User: The target is a bacterial ABM domain-containing protein: MVVKVMIKRKIKEGKAREVFALLNKFRSDAMNQRGYISGETLINHDDPMEILVVSMWQGMENWLKWKENPERLANETLLEKWLEGPTTYVSYVYSTYYAQFAKKK

The starting nanobody, numbered sequentially like the target, is: QVQLVESGGGLVQAGGSLRLSCAASGSISSANVMGWYRQAPGKQRELVATITTSGITNYADSVKGRFTISRDNAKNTVYLQMNSLKPEDTAVYYCRHMDYSGSIPIAYWGQGTQVTVSS

Backbone model:
């Protein structure tokens, strides 16, 4: 079941270059992980310090393996000094899976 | 919930050494990063060192080569060996356990241990 993951970060003023450099590394590393489909980086139209990464994975287990990958977590920790507050990760499935997904819950 | 118990701070002369310990207890997931942060009077809290469950480490430039972070996963305990201490290392040192298993990472902090380095 394909998952779409929304990763939200708020950047400290003046730190965009540093943050985007690490986000580019995350994308590059994620592209080599099993089950990676795609990724895009979006900027909130009304708050240019709020960044949304939308990534797609073949399954939730593929995303969790990458999310919890120690090298990724080490870099995520380094990123914190350039952020306002914590990164959030929210996973969605397409509504066409609703009957299957809701039954498992 | 994660509870942290720090120990090992104190007063030491410049050039000396200290070893900090931080034991984590409670509901500990495998997706965590533990570390040490410090705050000197009038300054912002800063990262000192972090370590993943697989042993991947990061250090602040100001402590690299002098401080060593390690962990014992069986005891859920992280250690900071601080060598060649300088007066500028004087700060309250805080242990942090960051849990990445949920939608929002949750930070748990220790109460802090004072490190004072006299010249």
């Amino acid at each position: 079941m394909v998952v779409k993951v929304m990763i939200k970060r708020k950047i400290k003023e003046g730190k965009a270059r540093e943050v985007f450099a690490l986000l580019n590394k995350f994308r590059s590393d994620a592209m080599n992980q099993r089950g990676y489909i795609s990724g895009e980086t979006l900027i909130n139209h009304d708050d240019p310090m709020e960044i949304l990464v939308v990534s797609m994975w073949q399954g939730m287990e593929n995303w969790l393996k990458w999310k919890e990958n120690p090298e990724r977590l080490a870099n995520e920790t380094l990123l914190e000094k350039w952020l306002e507050g914590p990164t959030t990760y929210v996973s969605y499935v397409y509504s066409t899976y609703y009957a299957q997904f809701a039954k498992k819950k | 919930q994660v509870q942290l118990v720090e120990s090992g701070g104190g007063l030491v002369q410049a050039g000396g050494s200290l070893r900090l310990s931080c034991a984590a207890s409670g509901s500990i997931s495998s997706a965590n990063v533990m570390g040490w942060y410090r705050q000197a009077p009038g300054k912002q809290r800063e990262l000192v060192a972090t370590i993943t469950t697989s042993g991947i480490t990061n250090y602040a430039d100001s402590v690299k080569g002098r401080f060593t972070i390690s962990r014992d996963n069986a005891k859920n305990t992280v250690y900071l060996q601080m060598n060649s201490l300088k007066p500028e290392d004087t700060a309250v040192y805080y242990c942090r356990h960051m849990d990445y298993s949920g939608s929002i990472p949750i930070a748990y902090w220790g109460q802090g241990t004072q490190v004072t380095v006299s010249s």

All structures and binding effects here are predicted, not measured.

I only have budget for swaps that improve binding. Does A31P with I104L qualify?

Model: It doesn't; predicted binding drops sharply. In the starting nanobody, A31 in CDR1 rests against target E68, and I104 in CDR3 against target P86 and T88. The candidate has no reliable pose, so either swap could be responsible.

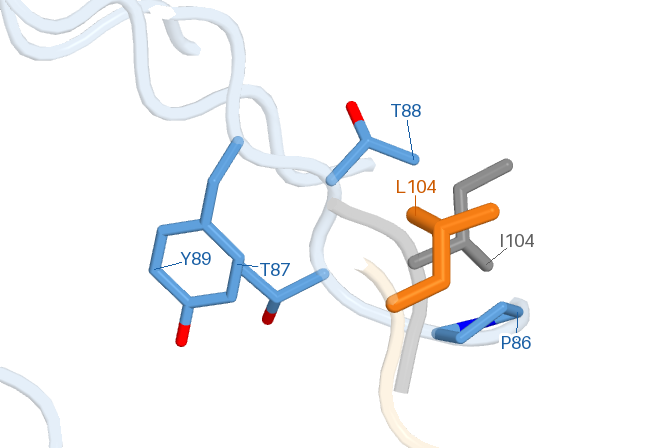
I104L beside target P86, T87, T88 and Y89, with the old side chain gray, the new one orange and target residues blue. Only one of the repeated predictions is pictured each time, with dashes for its possible hydrogen bonds; the text follows the consensus of the predictions, so the two can differ.

User: Would T50V with G102S bind better or worse than the current lead?

Model: Far worse, by prediction. T50 in CDR2 touches target T77, and the backbone of G102 in CDR3 hydrogen-bonds to target K67. Losing a hydroxyl or glycine's flexibility might matter, but the candidate's placement is too uncertain to tell.

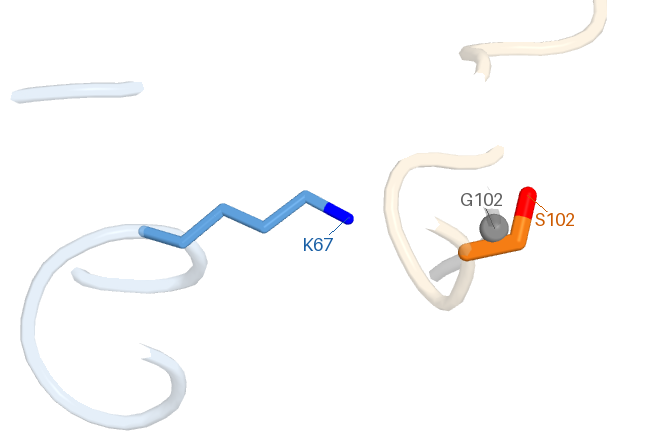
G102S near target K67, overlaid on the earlier pose.

User: Does M98R with S103E bind less or more avidly?

Model: More avidly, as modelled, making this the current lead. In CDR3, M98 only grazes target E80, whereas R98 lies against it and forms a salt bridge. E103 keeps serine's backbone hydrogen bond with target Y89. The new charge pairing is a plausible cause, though the swaps arrive together.

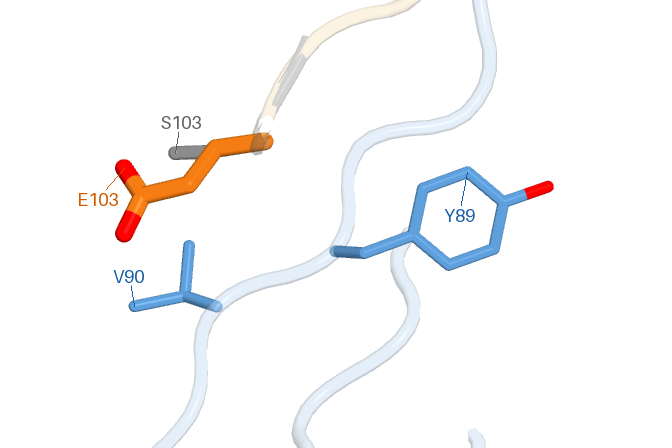
S103E beside target Y89 and V90.

User: Predict the effect of Y100V with S101Q on complex formation.

Model: It is predicted to be strongly disfavoured, with no dependable pose. Binder Y100 contacts target L73 and E76 and hydrogen-bonds to E80 and, through its backbone, K67. Valine lacks its reach and hydroxyl. Binder S101 only brushes target K67 and E68, but its swap may also contribute.

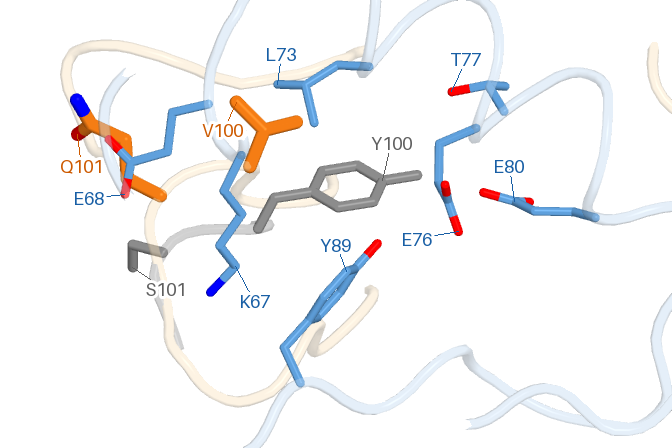
Y100V and S101Q near target K67, E68, L73, E76 and E80, overlaid on the earlier pose.

User: Which direction does binding move with S101Q and G102D?

Model: Steeply downward in the prediction, leaving no trustworthy pose. Both swaps add bulk where CDR3 passes target K67 and E68, and G102's backbone bonds to that lysine. Crowding or loop strain is possible.

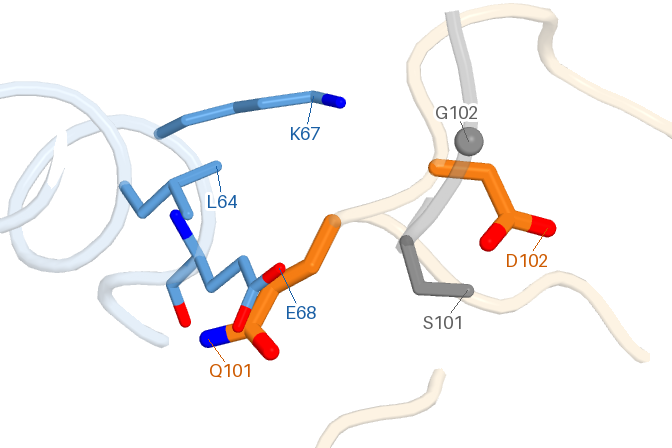
S101Q and G102D near target L64, K67 and E68, overlaid on the earlier pose.

User: Does P105S make a better or a worse binder?

Model: A better one, computationally, and it becomes the current lead. P105 in CDR3 leans on target Y89. Serine instead bonds twice to the backbone of target T87, through its own backbone and its side chain. Proline has neither a backbone NH nor a hydroxyl, so serine probably suits this strand better. Framework Y37 also gains a hydrogen bond to target E80, while binder I104 loses touch with target T88.

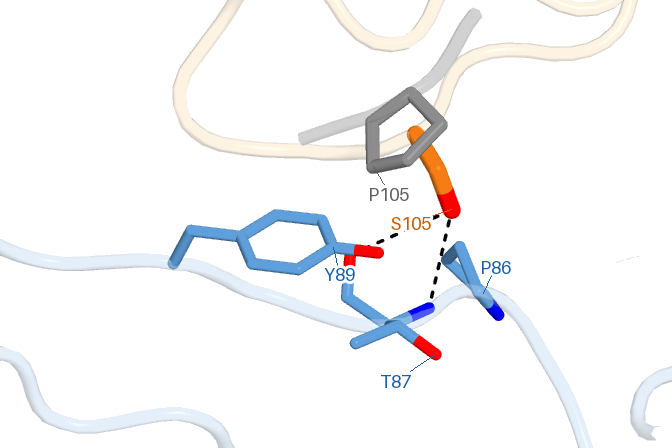
P105S beside target P86, T87 and Y89.

User: Does V33Q with S105N qualify as an improvement?

Model: It doesn't; expected binding falls a long way. V33 in CDR1 sits against target L73 and T77, and S105 holds target T87. Larger amides may fit these spots poorly, but no credible pose emerges to show it.

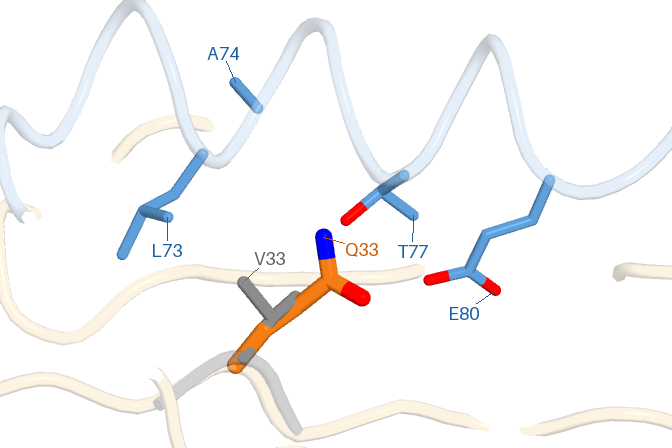
V33Q near target L73, A74, T77 and E80, overlaid on the earlier pose.

User: Would R96L with S105G bind better or worse?

Model: Much worse, as computed, and its position on the target is unresolved. Leucine cannot make the salt bridge from R96 in CDR3 to target E80, and glycine lacks the hydroxyl that S105 offers target T87. Either loss could matter.

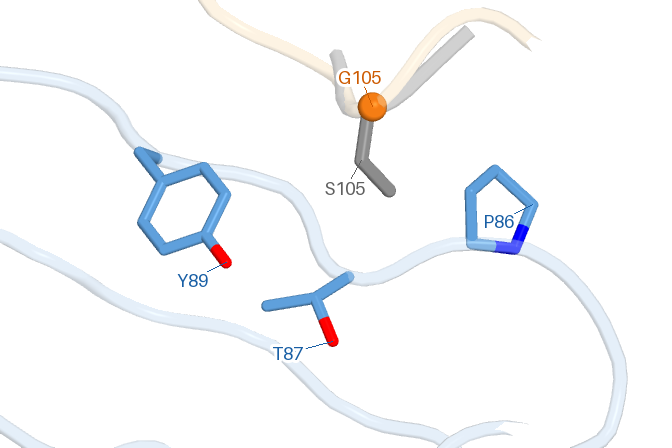
S105G beside target P86, T87 and Y89.

User: Does N58T with Y100R bind less or more avidly?

Model: Far less avidly, the prediction says. N58 in CDR2 hydrogen-bonds to the backbone of target A74 and touches L78; threonine may be too short for that. Arginine could suit the target's glutamates but sacrifices Y100's ring against target L73. Without a settled pose, both ideas are speculative.

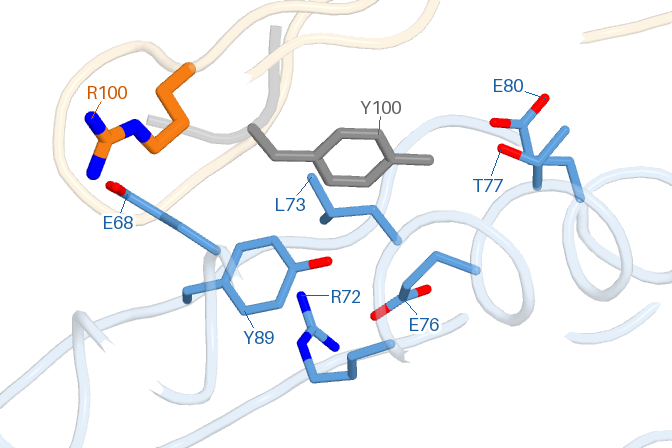
Y100R near target L73, E76, T77 and E80, overlaid on the earlier pose.

User: What does I56K do to complex formation?

Model: It is predicted to disfavour it heavily. I56 in CDR2 covers target P70, E71 and A74. Lysine loses P70 and makes no salt bridge with E71, suggesting that this helical patch prefers a branched hydrophobic group. Elsewhere, binder Y37 and S105 lose their hydrogen bonds, although I104 regains target T88.

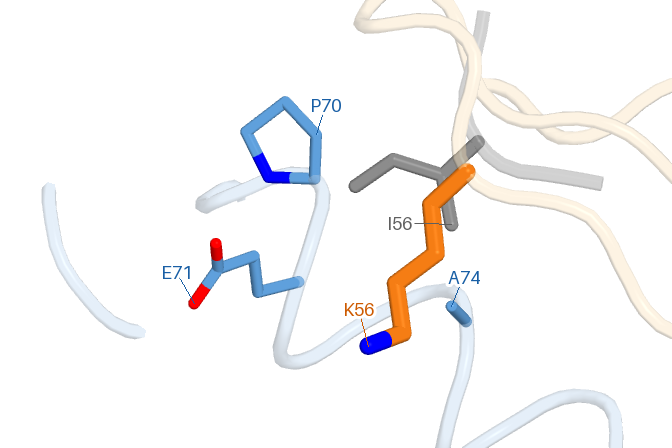
I56K beside target P70, E71 and A74.

User: Which way does binding move with R98N?

Model: Downward, as modelled. Asparagine reduces arginine's packing and salt bridge with target E80 to a hydrogen bond. Binder Y37 loses E80, and S105 loses one bond to target T87, while binder Y100 and I104 pick up target T77 and T88 respectively. This single swap suggests that arginine's charge and reach matter.

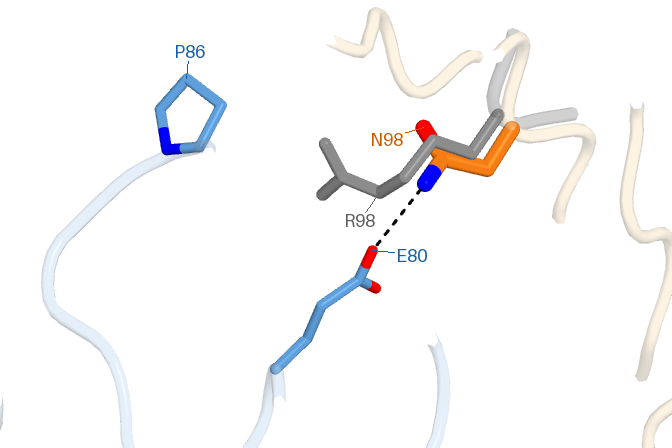
R98N beside target E80 and P86.

User: Does N58D with E103S give a better or a worse binder?

Model: A much worse one by prediction, with no clear binding position. Aspartate cannot donate N58's hydrogen bond to the backbone of target A74. Serine at binder position 103 bonded to target Y89 in the starting design, so N58D is the readier suspect, though it isn't isolated.

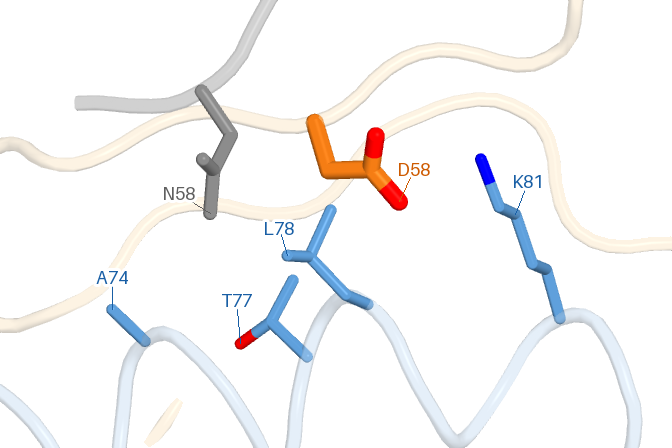
N58D beside target A74, T77, L78 and K81.

User: Does S105V make the cut?

Model: It doesn't; computed binding drops steeply, and no convincing pose remains. Valine keeps a backbone NH but trades the hydroxyl that bonds to target T87 for a branched hydrophobic group. An NH alone seems insufficient here.

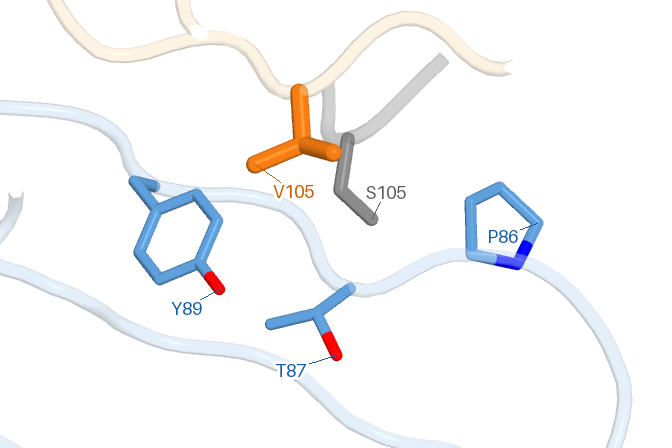
S105V near target P86, T87 and Y89, overlaid on the earlier pose.

User: Would R98Y with E103S bind better or worse?

Model: It is expected to bind far worse, and cannot be placed reliably. Tyrosine cannot form R98's salt bridge with target E80, which fits the asparagine result. Replacing E103, whose backbone pairs with target Y89, may contribute too.

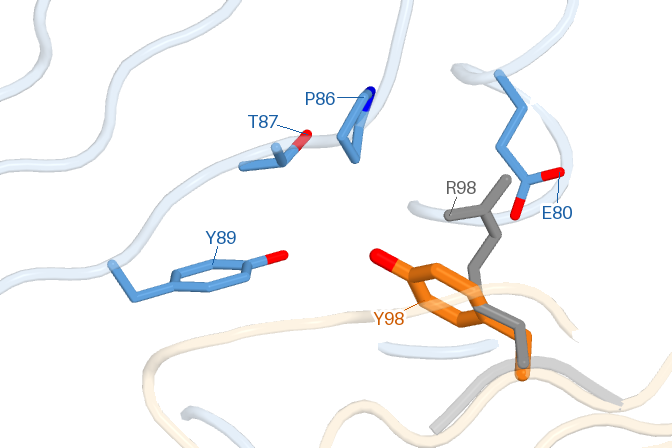
R98Y near target E80, P86, T87 and Y89, overlaid on the earlier pose.

User: Does E103G bind less or more avidly?

Model: Less avidly, as predicted. Glycine preserves the backbone bond with target Y89, and the only lost contact is between binder I56 and target A74. That explains little; glycine might loosen CDR3 along the strand.

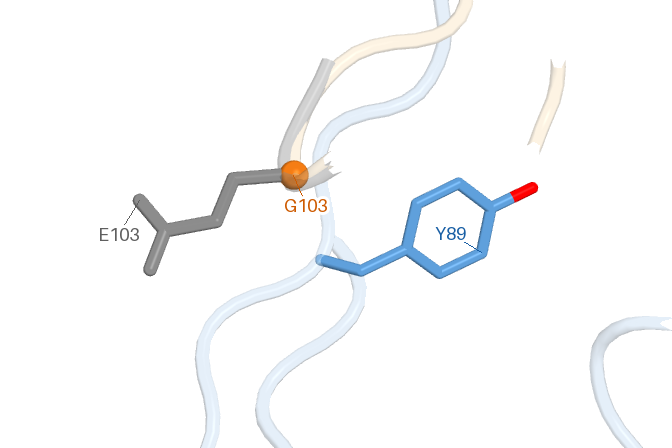
E103G beside target Y89.

User: Predict how S54T with S101G affects complex formation.

Model: It is predicted to be favoured, so both swaps join the current lead. T54 in CDR2 touches target P70 as serine does, and G101 still only skims target K67 and E68. The contacts don't explain the gain, and neither swap can take sole credit.

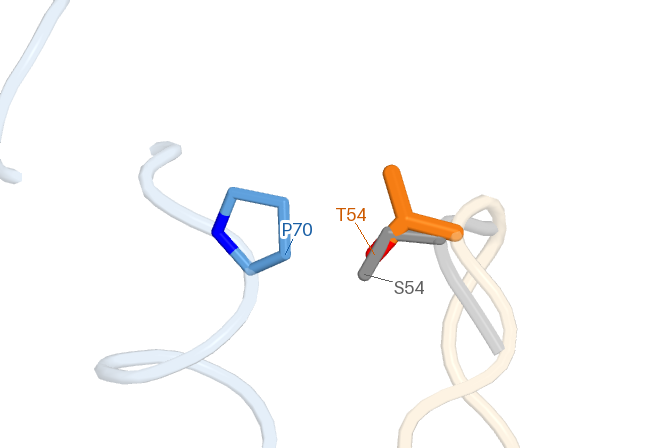
S54T beside target P70.

User: Where does binding go with R96N and G102N?

Model: Sharply downward, by computation. N96 makes no lasting target contact, giving up the salt bridge to E80, while N102 keeps the backbone bond to target K67. Binder Y37 also loses E80, and contact with target T77 passes from binder T50 to V33. The missing salt bridge is the likelier cause, but G102N isn't cleared.

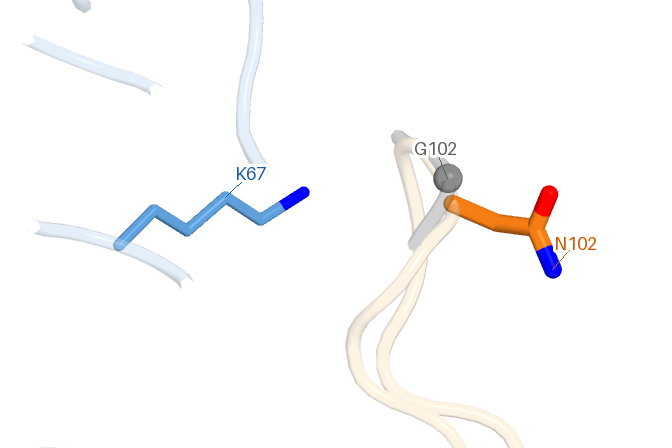
G102N beside target K67.

User: Which design is best overall?

Model: The one carrying S54T, M98R, S101G, S103E and P105S: QVQLVESGGGLVQAGGSLRLSCAASGSISSANVMGWYRQAPGKQRELVATITTTGITNYADSVKGRFTISRDNAKNTVYLQMNSLKPEDTAVYYCRHRDYGGEISIAYWGQGTQVTVSS

It is predicted to bind far better than the start, with moderate confidence in the modelled interface.

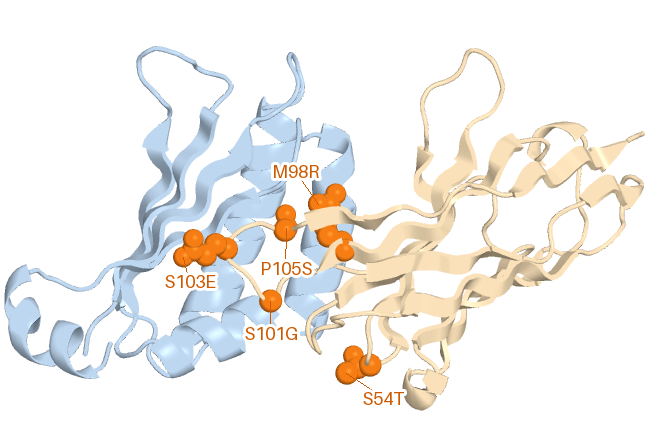
The final complex, with the target pale blue, the binder pale orange and side chains that differ from the start as orange spheres.

User: What does this target want from a binder?

Model: The predictions favour surrounding target E80 with arginines at binder positions 96 and 98 and tyrosine hydroxyls at 37 and 100. Along the target's helix, they favour hydrophobic contact from binder V33, I56 and Y100, threonines at 50, 52 and 54, and N58 as a donor to the backbone of target A74.

At the target's strand, they favour backbone pairing from binder E103 and a small, hydroxyl-bearing serine at 105, with I104 against target P86. The best design has glycines at 101 and 102, beside target K67.

The clearest things to avoid are lysine at binder position 56, asparagine at 98, glycine at 103 and valine at 105, each predicted to weaken binding on its own. Replacing R96, N58 or Y100, or enlarging G102, also looks risky, though that evidence comes only from paired swaps.